Engineer: What surface of this Rieske domain-containing protein from Gammaproteobacteria does the nanobody cover?

The target is: MFYPLERLMNLYDGYQRGFTVNGHSLLLVQDNGRCYLLRNTCPHQQAPLTHATMNNGYLRCPAHGMEFNLMTGKSQGGCSQELQFIAIAYEGNQLGVEI

The starting nanobody is: EVQLLESGGGEVQPGGSLRLSCAASGFTFSSNLMHWYRQAPGKQREWVSTILRSGATEYASSVKGRFTISRDNAKNTLYLQMSSLRAEDTAVYYCAKFGVSKKRNTATFYWGQGTLVTVKP

The two are predicted to dock like this:
């Protein structure tokens, strides 16, 4: 079942917004023309990523400053756990998820 | 492999008209939504219009009634007919396709190189 999150026209580099869908806390971000849909939980200590800093392909967790590569999900160092990506779907002019 | 090539830009006086074209290759054109975006100097790229696979259309409020998006699936070509042009329509216009990569869990727009439209003050 498709759950719309955002209209394509509202996306821009630097976009970052949290959503709750069927009890899942998700984060939609756009950096360098690419959209990523993630579980809104830092892999390091489970802090929300809603207010994470996004800079040039990295997402910095606000709790301890650990950075994760948006393209790979991997920590820049010190954490073996990775960002959890959710498959993006789209219908019409809306980006969403089937979860 | 996705290629989008815009053409038809140029200089025009206020109230004038232009027709933009976008030649597409490297994907199944008829199965994709197609979009026009534009970027004015010093501003972020903004959505202009979308045409769905069904042929249904949507427009930004700033261009509704003045711009018409259309497609020719037999020629893999997207069009934007612009009329009643204003100085604020001056921008580089981009043809765009949105795509999802399940392998990388990402989605992105694919852009052409753009075509410049200048509406003289």
């Amino acid at each position: 079942m498709f759950y719309p999150l955002e209209r394509l026209m509202n996306l821009y580099d630097g976009y970052q917004r949290g959503f709750t869908v069927n009890g899942h806390s998700l984060l939609l971000v756009q950096d360098n023309g690419r959209c990523y849909l993630l579980r809104n939980t830092c892999p390091h200590q489970q802090a929300p990523l809603t207010h994470a800093t996004m800079n040039n392909g990295y997402l910095r967790c606000p709790a301890h400053g650990m950075e994760f590569n948006l393209m790979t999900g991997k920590s820049q160092g010190g954490c073996s756990q990775e960002l959890q990506f959710i498959a993006i779907a789209y219908e019409g002019n809306q980006l969403g998820v089937e979860i | 492999e996705v290629q989008l090539l815009e053409s038809g830009g140029g200089e025009v006086q206020p109230g004038g008209s232009l027709r933009l074209s976008c030649a597409a290759s490297g994907f199944t054109f008829s199965s994709n939504l197609m979009h026009w975006y534009r970027q004015a100097p010093g501003k972020q790229r903004e959505w202009v219009s979308t045409i769905l696979r069904s042929g249904a259309t949507e427009y930004a409020s700033s261009v509704k009634g003045r711009f018409t998006i259309s497609r020719d699936n037999a020629k893999n070509t997207l069009y934007l007919q612009m009329s009643s042009l204003r100085a604020e329509d001056t921008a580089v216009y981009y043809c765009a396709k949105f795509g999802v990569s399940k392998k990388r869990n990402t989605a992105t727009f694919y852009w052409g190189q753009g075509t410049l439209v200048t509406v003289k003050p």

Analyst: It covers the target's helical L8 and M9, the strand from R34 to Y36, and loop and strand residues between F85 and L95. None of these binders has been made or assayed, so structures and outcomes alike are predictions.

Engineer: With the starting nanobody as the baseline, what does N to K at position 105 do?

Analyst: N105, in CDR3, rests against target F85. Computed binding is essentially unchanged, so the baseline stays. The lysine only grazes target C35 and F85.

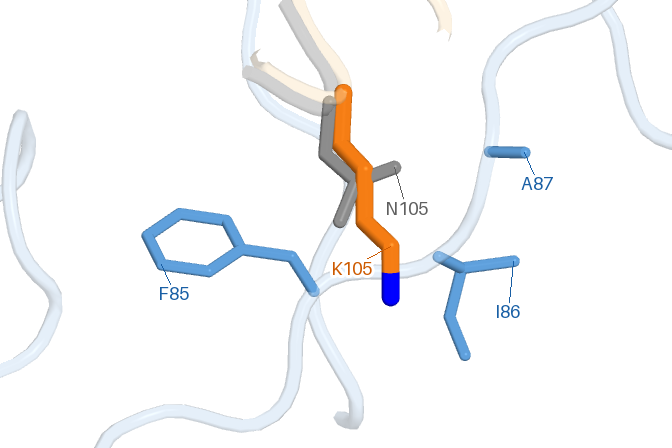
N to K at position 105, with the old side chain gray, the new one orange, and target F85, I86 and A87 blue. These views use one predicted model apiece and draw its polar contacts as dashes; the description keeps to bonds found in a majority of the models.

Engineer: And A to Q at position 107 with T to Y at 108?

Analyst: In CDR3, A107 pairs its backbone with target C35 and touches I88; T108 hydrogen-bonds to target G33's backbone and touches R34. The variant scores below the baseline and has no reliable pose. Larger side chains may crowd the backbone pairing.

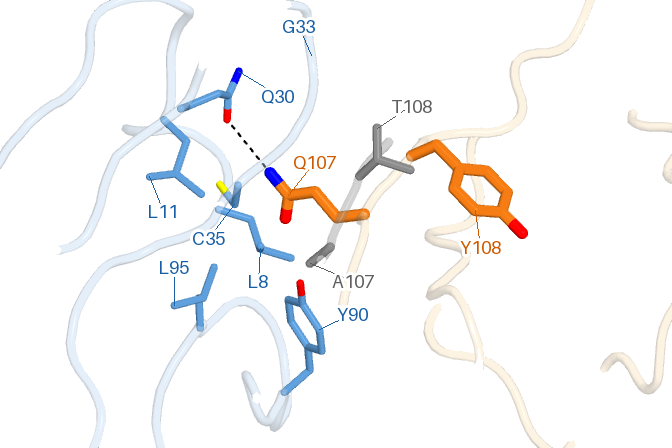
A to Q at position 107 and T to Y at 108, near target G33 and C35.

Engineer: What about A to V at position 107 with F to E at 109?

Analyst: A107 lies along target C35, and CDR3's F109 touches target L8. Computed binding goes down. The placement is uncertain, but a charge beside leucine or branching near the strand could be costly.

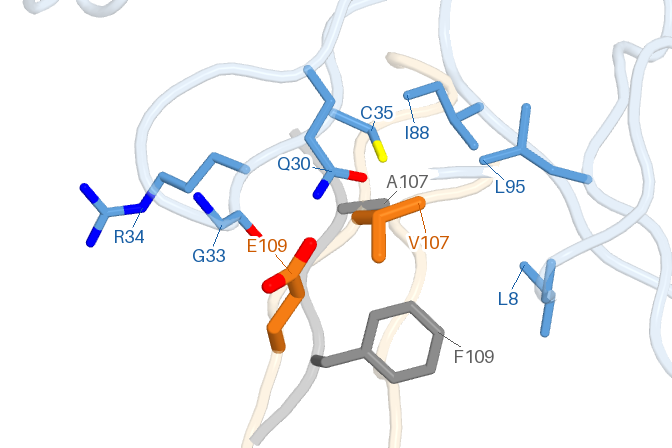
A to V at position 107 and F to E at 109, overlaid on the earlier pose near target L8 and C35.

Engineer: V to T at position 100 with T to V at 106?

Analyst: In CDR3, V100 contacts target I88 and Y90, and T106 contacts target Y36. The variant scores level with the baseline and is not kept. T100 loses steady contact while V106 adds target R34, so the effects may cancel.

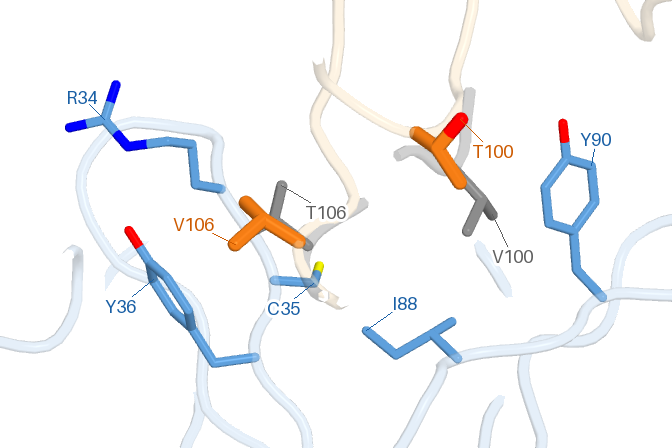
V to T at position 100 and T to V at 106, with target R34, Y36, I88 and Y90.

Engineer: F to L at position 98 with N to W at 105?

Analyst: CDR3's F98 nestles against target L8, Y90 and L95, with a backbone hydrogen bond to Y90; N105 touches target F85. The pair is predicted to impair binding. No dependable pose emerges, though leucine may fill that hydrophobic patch poorly.

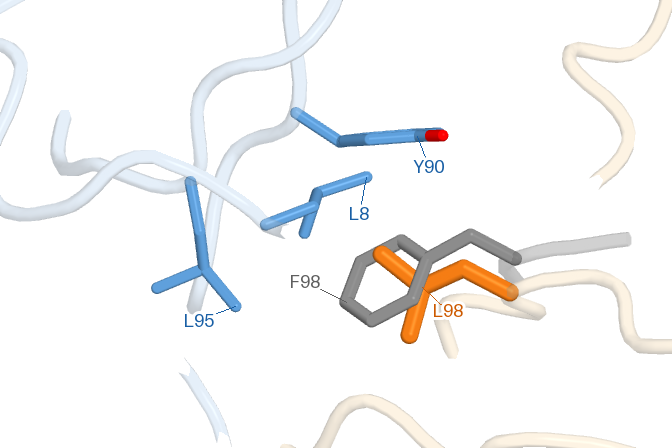
F to L at position 98, among target L8, Y90 and L95.

Engineer: L to Y at position 33 with E to A at 58?

Analyst: CDR1's L33 touches target Y90, G92 and N93, and CDR2's E58 hydrogen-bonds to target N93. Computed binding goes down, with the geometry unresolved. Either added bulk or the missing hydrogen bond could be responsible.

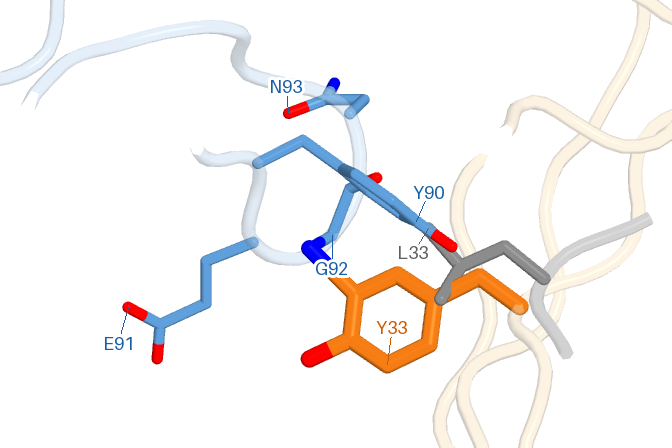
L to Y at position 33, beside target Y90, G92 and N93.

Engineer: L to I at position 33 with T to Q at 106?

Analyst: L33 meets target Y90, G92 and N93; T106 meets target Y36. Computed binding holds steady, and so does the baseline. I33 loses target N93 while Q106 gains a hydrogen bond to target R34, perhaps an even trade.

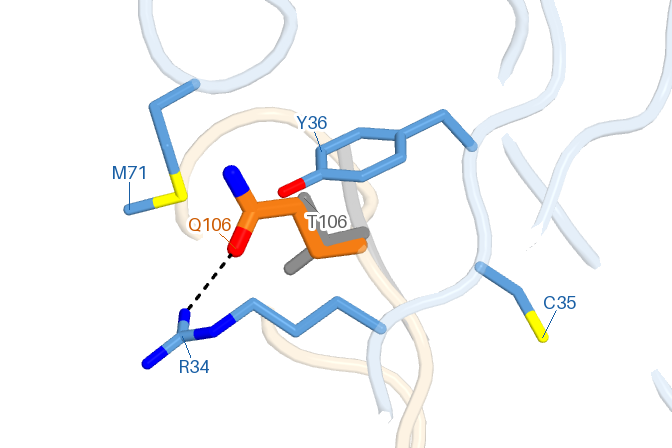
T to Q at position 106, with target R34 and Y36.

Engineer: What about F to V at position 109 alone?

Analyst: F109 leans on target L8. The variant scores below the baseline. Its contacts are uncertain, but valine probably lacks the ring's reach.

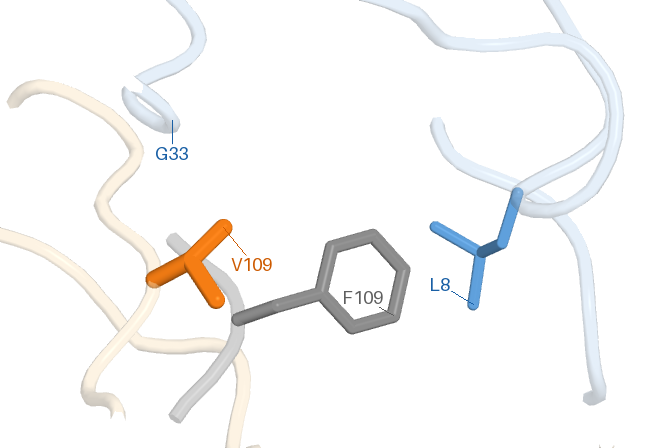
F to V at position 109, near target L8 and G33.

Engineer: L to Y at position 52 with T to V at 106?

Analyst: CDR2's L52 only brushes target G92, and T106 touches target Y36. Computed binding goes up, making this the baseline. Y52 rests on target N93 and hydrogen-bonds to it, V106 grazes target R34, and binder Q44 gains a hydrogen bond to target D13's backbone. Tyrosine's reach may help, but neither substitution is isolated.

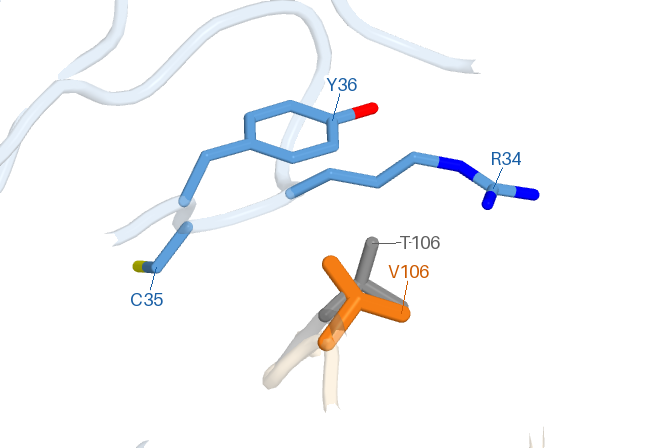
T to V at position 106, beside target R34, C35 and Y36.

Engineer: And F to V at position 109 on this baseline?

Analyst: F109 now pairs its backbone with target G33. Computed binding goes down sharply, leaving no trustworthy pose. Valine has the same backbone groups, so the ring may help position them.

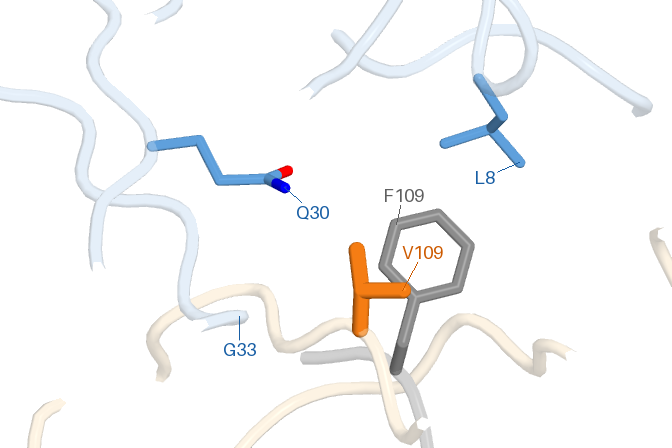
F to V at position 109, with target L8, Q30 and G33.

Engineer: L to M at position 33 with Y to V at 52?

Analyst: L33 touches target G92 and N93, and Y52 hydrogen-bonds to the latter. This scores below the baseline. The pose is unclear, though valine cannot supply tyrosine's hydroxyl or broad face, which may contribute.

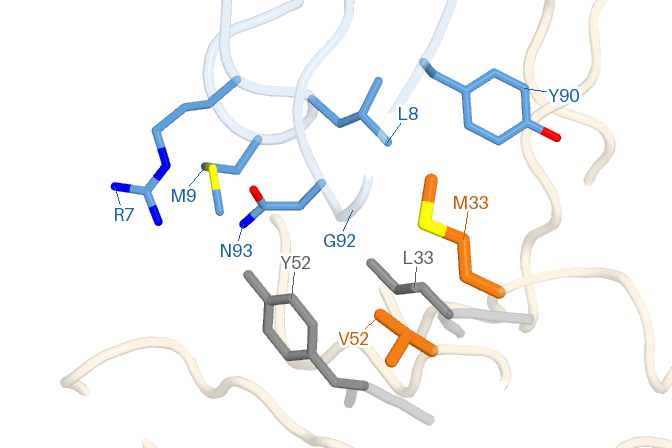
L to M at position 33 and Y to V at 52, near target G92 and N93.

Engineer: How does N to K at position 105 fare here?

Analyst: N105 now has no stable partner. The variant scores far above the baseline and replaces it. K105 lies against target F85, probably through its long aliphatic stem. Binder H35, Y52 and F109 gain contact with target L8, G92 and G33 respectively, although Y52 loses its hydrogen bond to target N93. Being neutral in the starting design, this substitution seems to depend on its background.

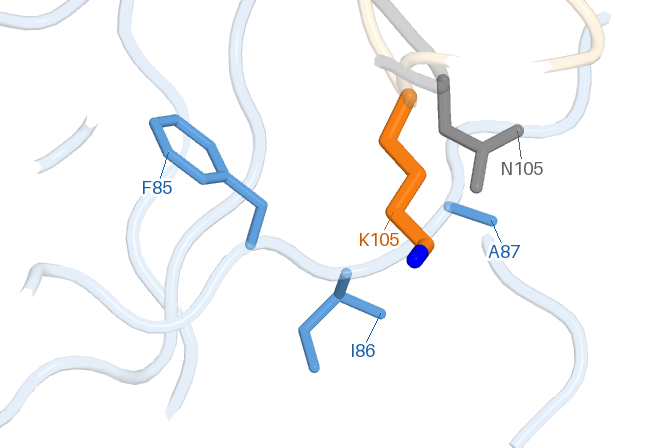
N to K at position 105, with target F85, I86 and A87.

Engineer: Y to L at position 52 with V to Y at 106?

Analyst: Y52 covers target G92 and N93 and hydrogen-bonds to target R7; V106 touches target R34 and Y36. The pair is predicted to impair binding greatly. Y106 keeps both partners, but L52 has none, and binder H35 and Q44 lose contacts. That suggests position 52 matters, without isolating it.

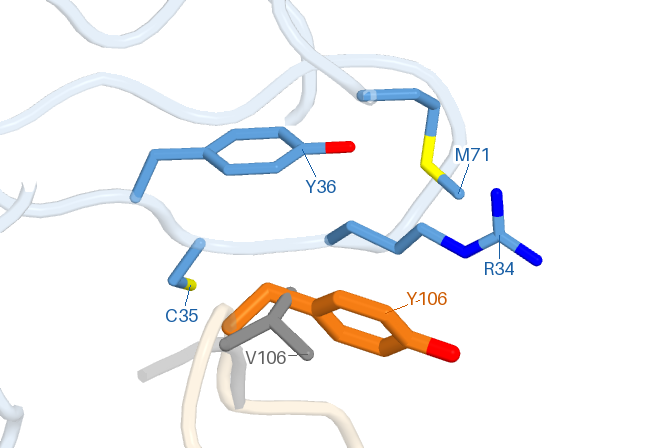
V to Y at position 106, near target R34 and Y36.

Engineer: T to A at position 50?

Analyst: CDR2's T50 hydrogen-bonds to target N93. Computed binding goes down steeply. Alanine makes no lasting contact; binder Y52 and E58 bond to target N93 instead, while binder H35 and Q44 lose contacts. The threonine hydroxyl probably helps seat the wider interface.

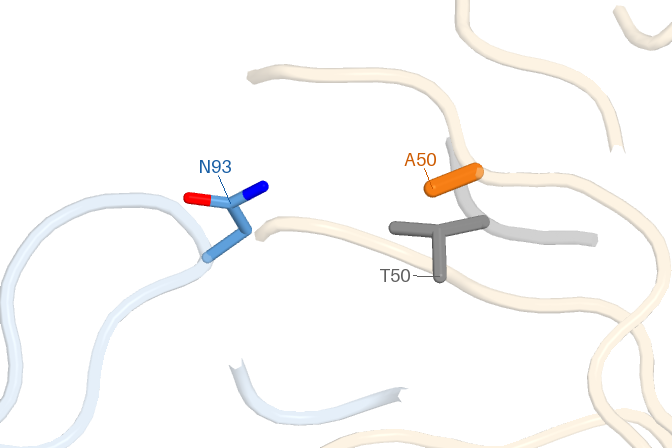
T to A at position 50, beside target N93.

Engineer: L to N at position 33 with F to M at 98?

Analyst: L33 touches target N93, and F98 meets target L8, C35, Y90 and L95. Together the substitutions are predicted to improve binding, and both carry forward. N33 hydrogen-bonds to target G92's backbone, and M98 keeps target L8, Y90 and L95. Binder A107 gains target L95, and binder F109 gains target L11 and Q30, though binder H35 and T108 lose contacts. An amide may suit the loop while flexible methionine lets CDR3 settle, but their shares are unknown.

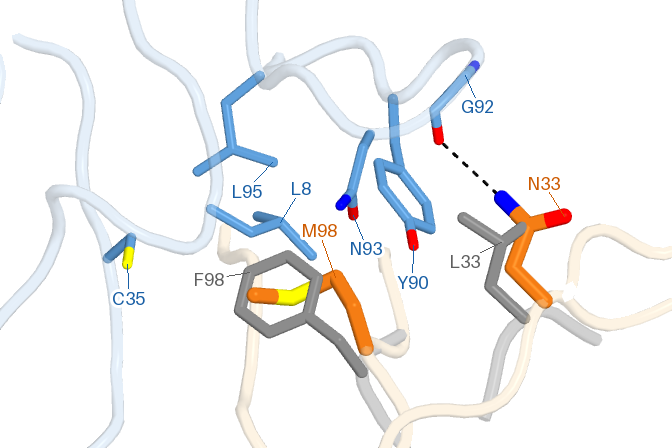
L to N at position 33 and F to M at 98, with target L8, Y90, G92 and L95.

Engineer: M to Y at position 98 with V to L at 106?

Analyst: M98 sits among target L8, Y90 and L95, and V106 against target R34 and Y36. The variant scores far below the baseline and cannot be placed reliably. A rigid, hydroxyl-bearing ring may fit the hydrophobic patch badly, though leucine could contribute.

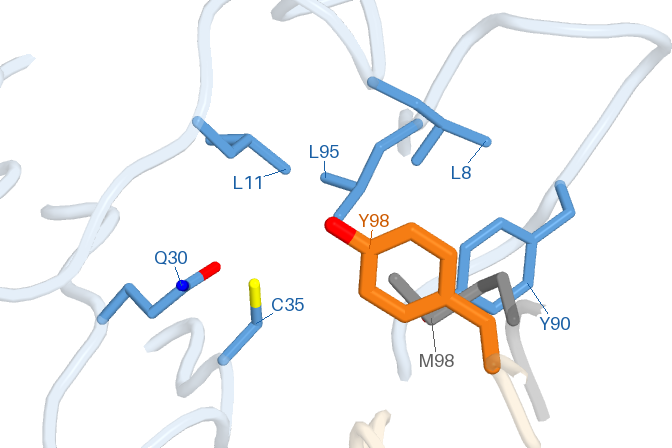
M to Y at position 98, among target L8, Y90 and L95.

Engineer: F to Y at position 109?

Analyst: F109 contacts target L8, L11 and Q30 and pairs with target G33's backbone. Computed binding goes down markedly. Y109 hydrogen-bonds to target L8's backbone but loses the packing against both leucines, and binder T108 leaves target R34. The hydroxyl apparently costs more than it supplies.

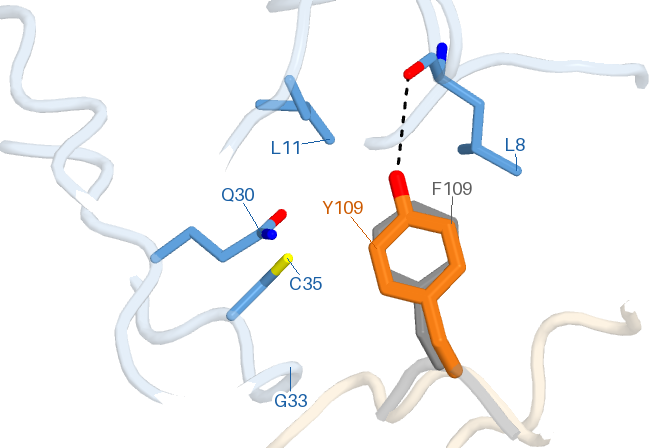
F to Y at position 109, near target L8, L11, Q30 and G33.

Engineer: V to E at position 100 with F to I at 109?

Analyst: V100 touches target I88 and Y90, and F109's ring meets target L8, L11 and Q30. This scores far below the baseline, with no settled pose. Charge against a hydrophobic surface and loss of the ring are both plausible causes.

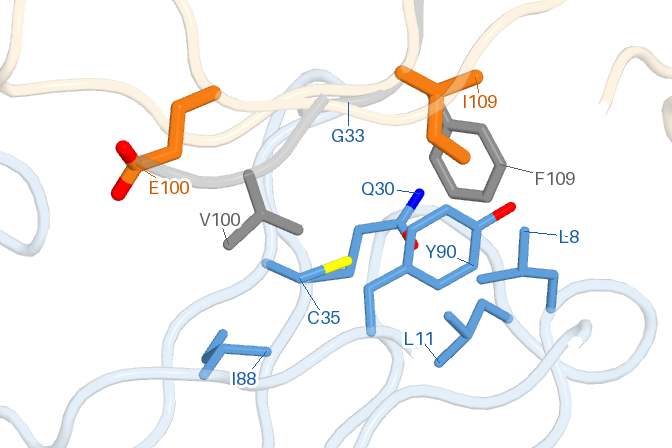
V to E at position 100 and F to I at 109, overlaid on the earlier pose near target L8, I88 and Y90.

Engineer: Which design ranks highest overall?

Analyst: The one carrying N33, Y52, M98, K105 and V106, whose computed binding is far above the start's, with a confidently modelled interface.

Its sequence is: EVQLLESGGGEVQPGGSLRLSCAASGFTFSSNNMHWYRQAPGKQREWVSTIYRSGATEYASSVKGRFTISRDNAKNTLYLQMSSLRAEDTAVYYCAKMGVSKKRKVATFYWGQGTLVTVKP

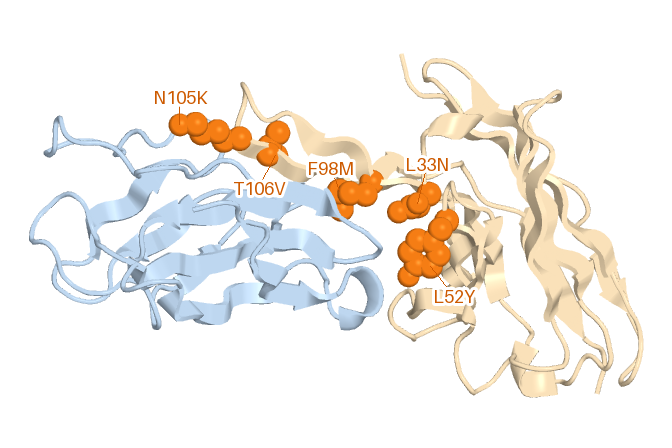
The final complex, with the target pale blue, the binder pale orange, and side chains differing from the start as orange spheres.

Engineer: So what does this target want from a binder?

Analyst: The predictions favor a CDR3 that pairs its backbone with target C35 and G33, using small A107 and aromatic F109. Nonpolar M98 and V100 cover the patch around target Y90, V106 lies on target R34 and Y36, and, in this background, long K105 reaches target F85 to A87. At the target's G92 and N93 loop, they favor hydrogen bonds from binder N33 and T50, alongside Y52's ring.

They disfavor valine or tyrosine at binder position 109 and alanine at 50. Larger residues at 107, smaller ones at 52, leucine or tyrosine at 98, and glutamate at 100 also look unfavorable, though that evidence comes only from paired substitutions.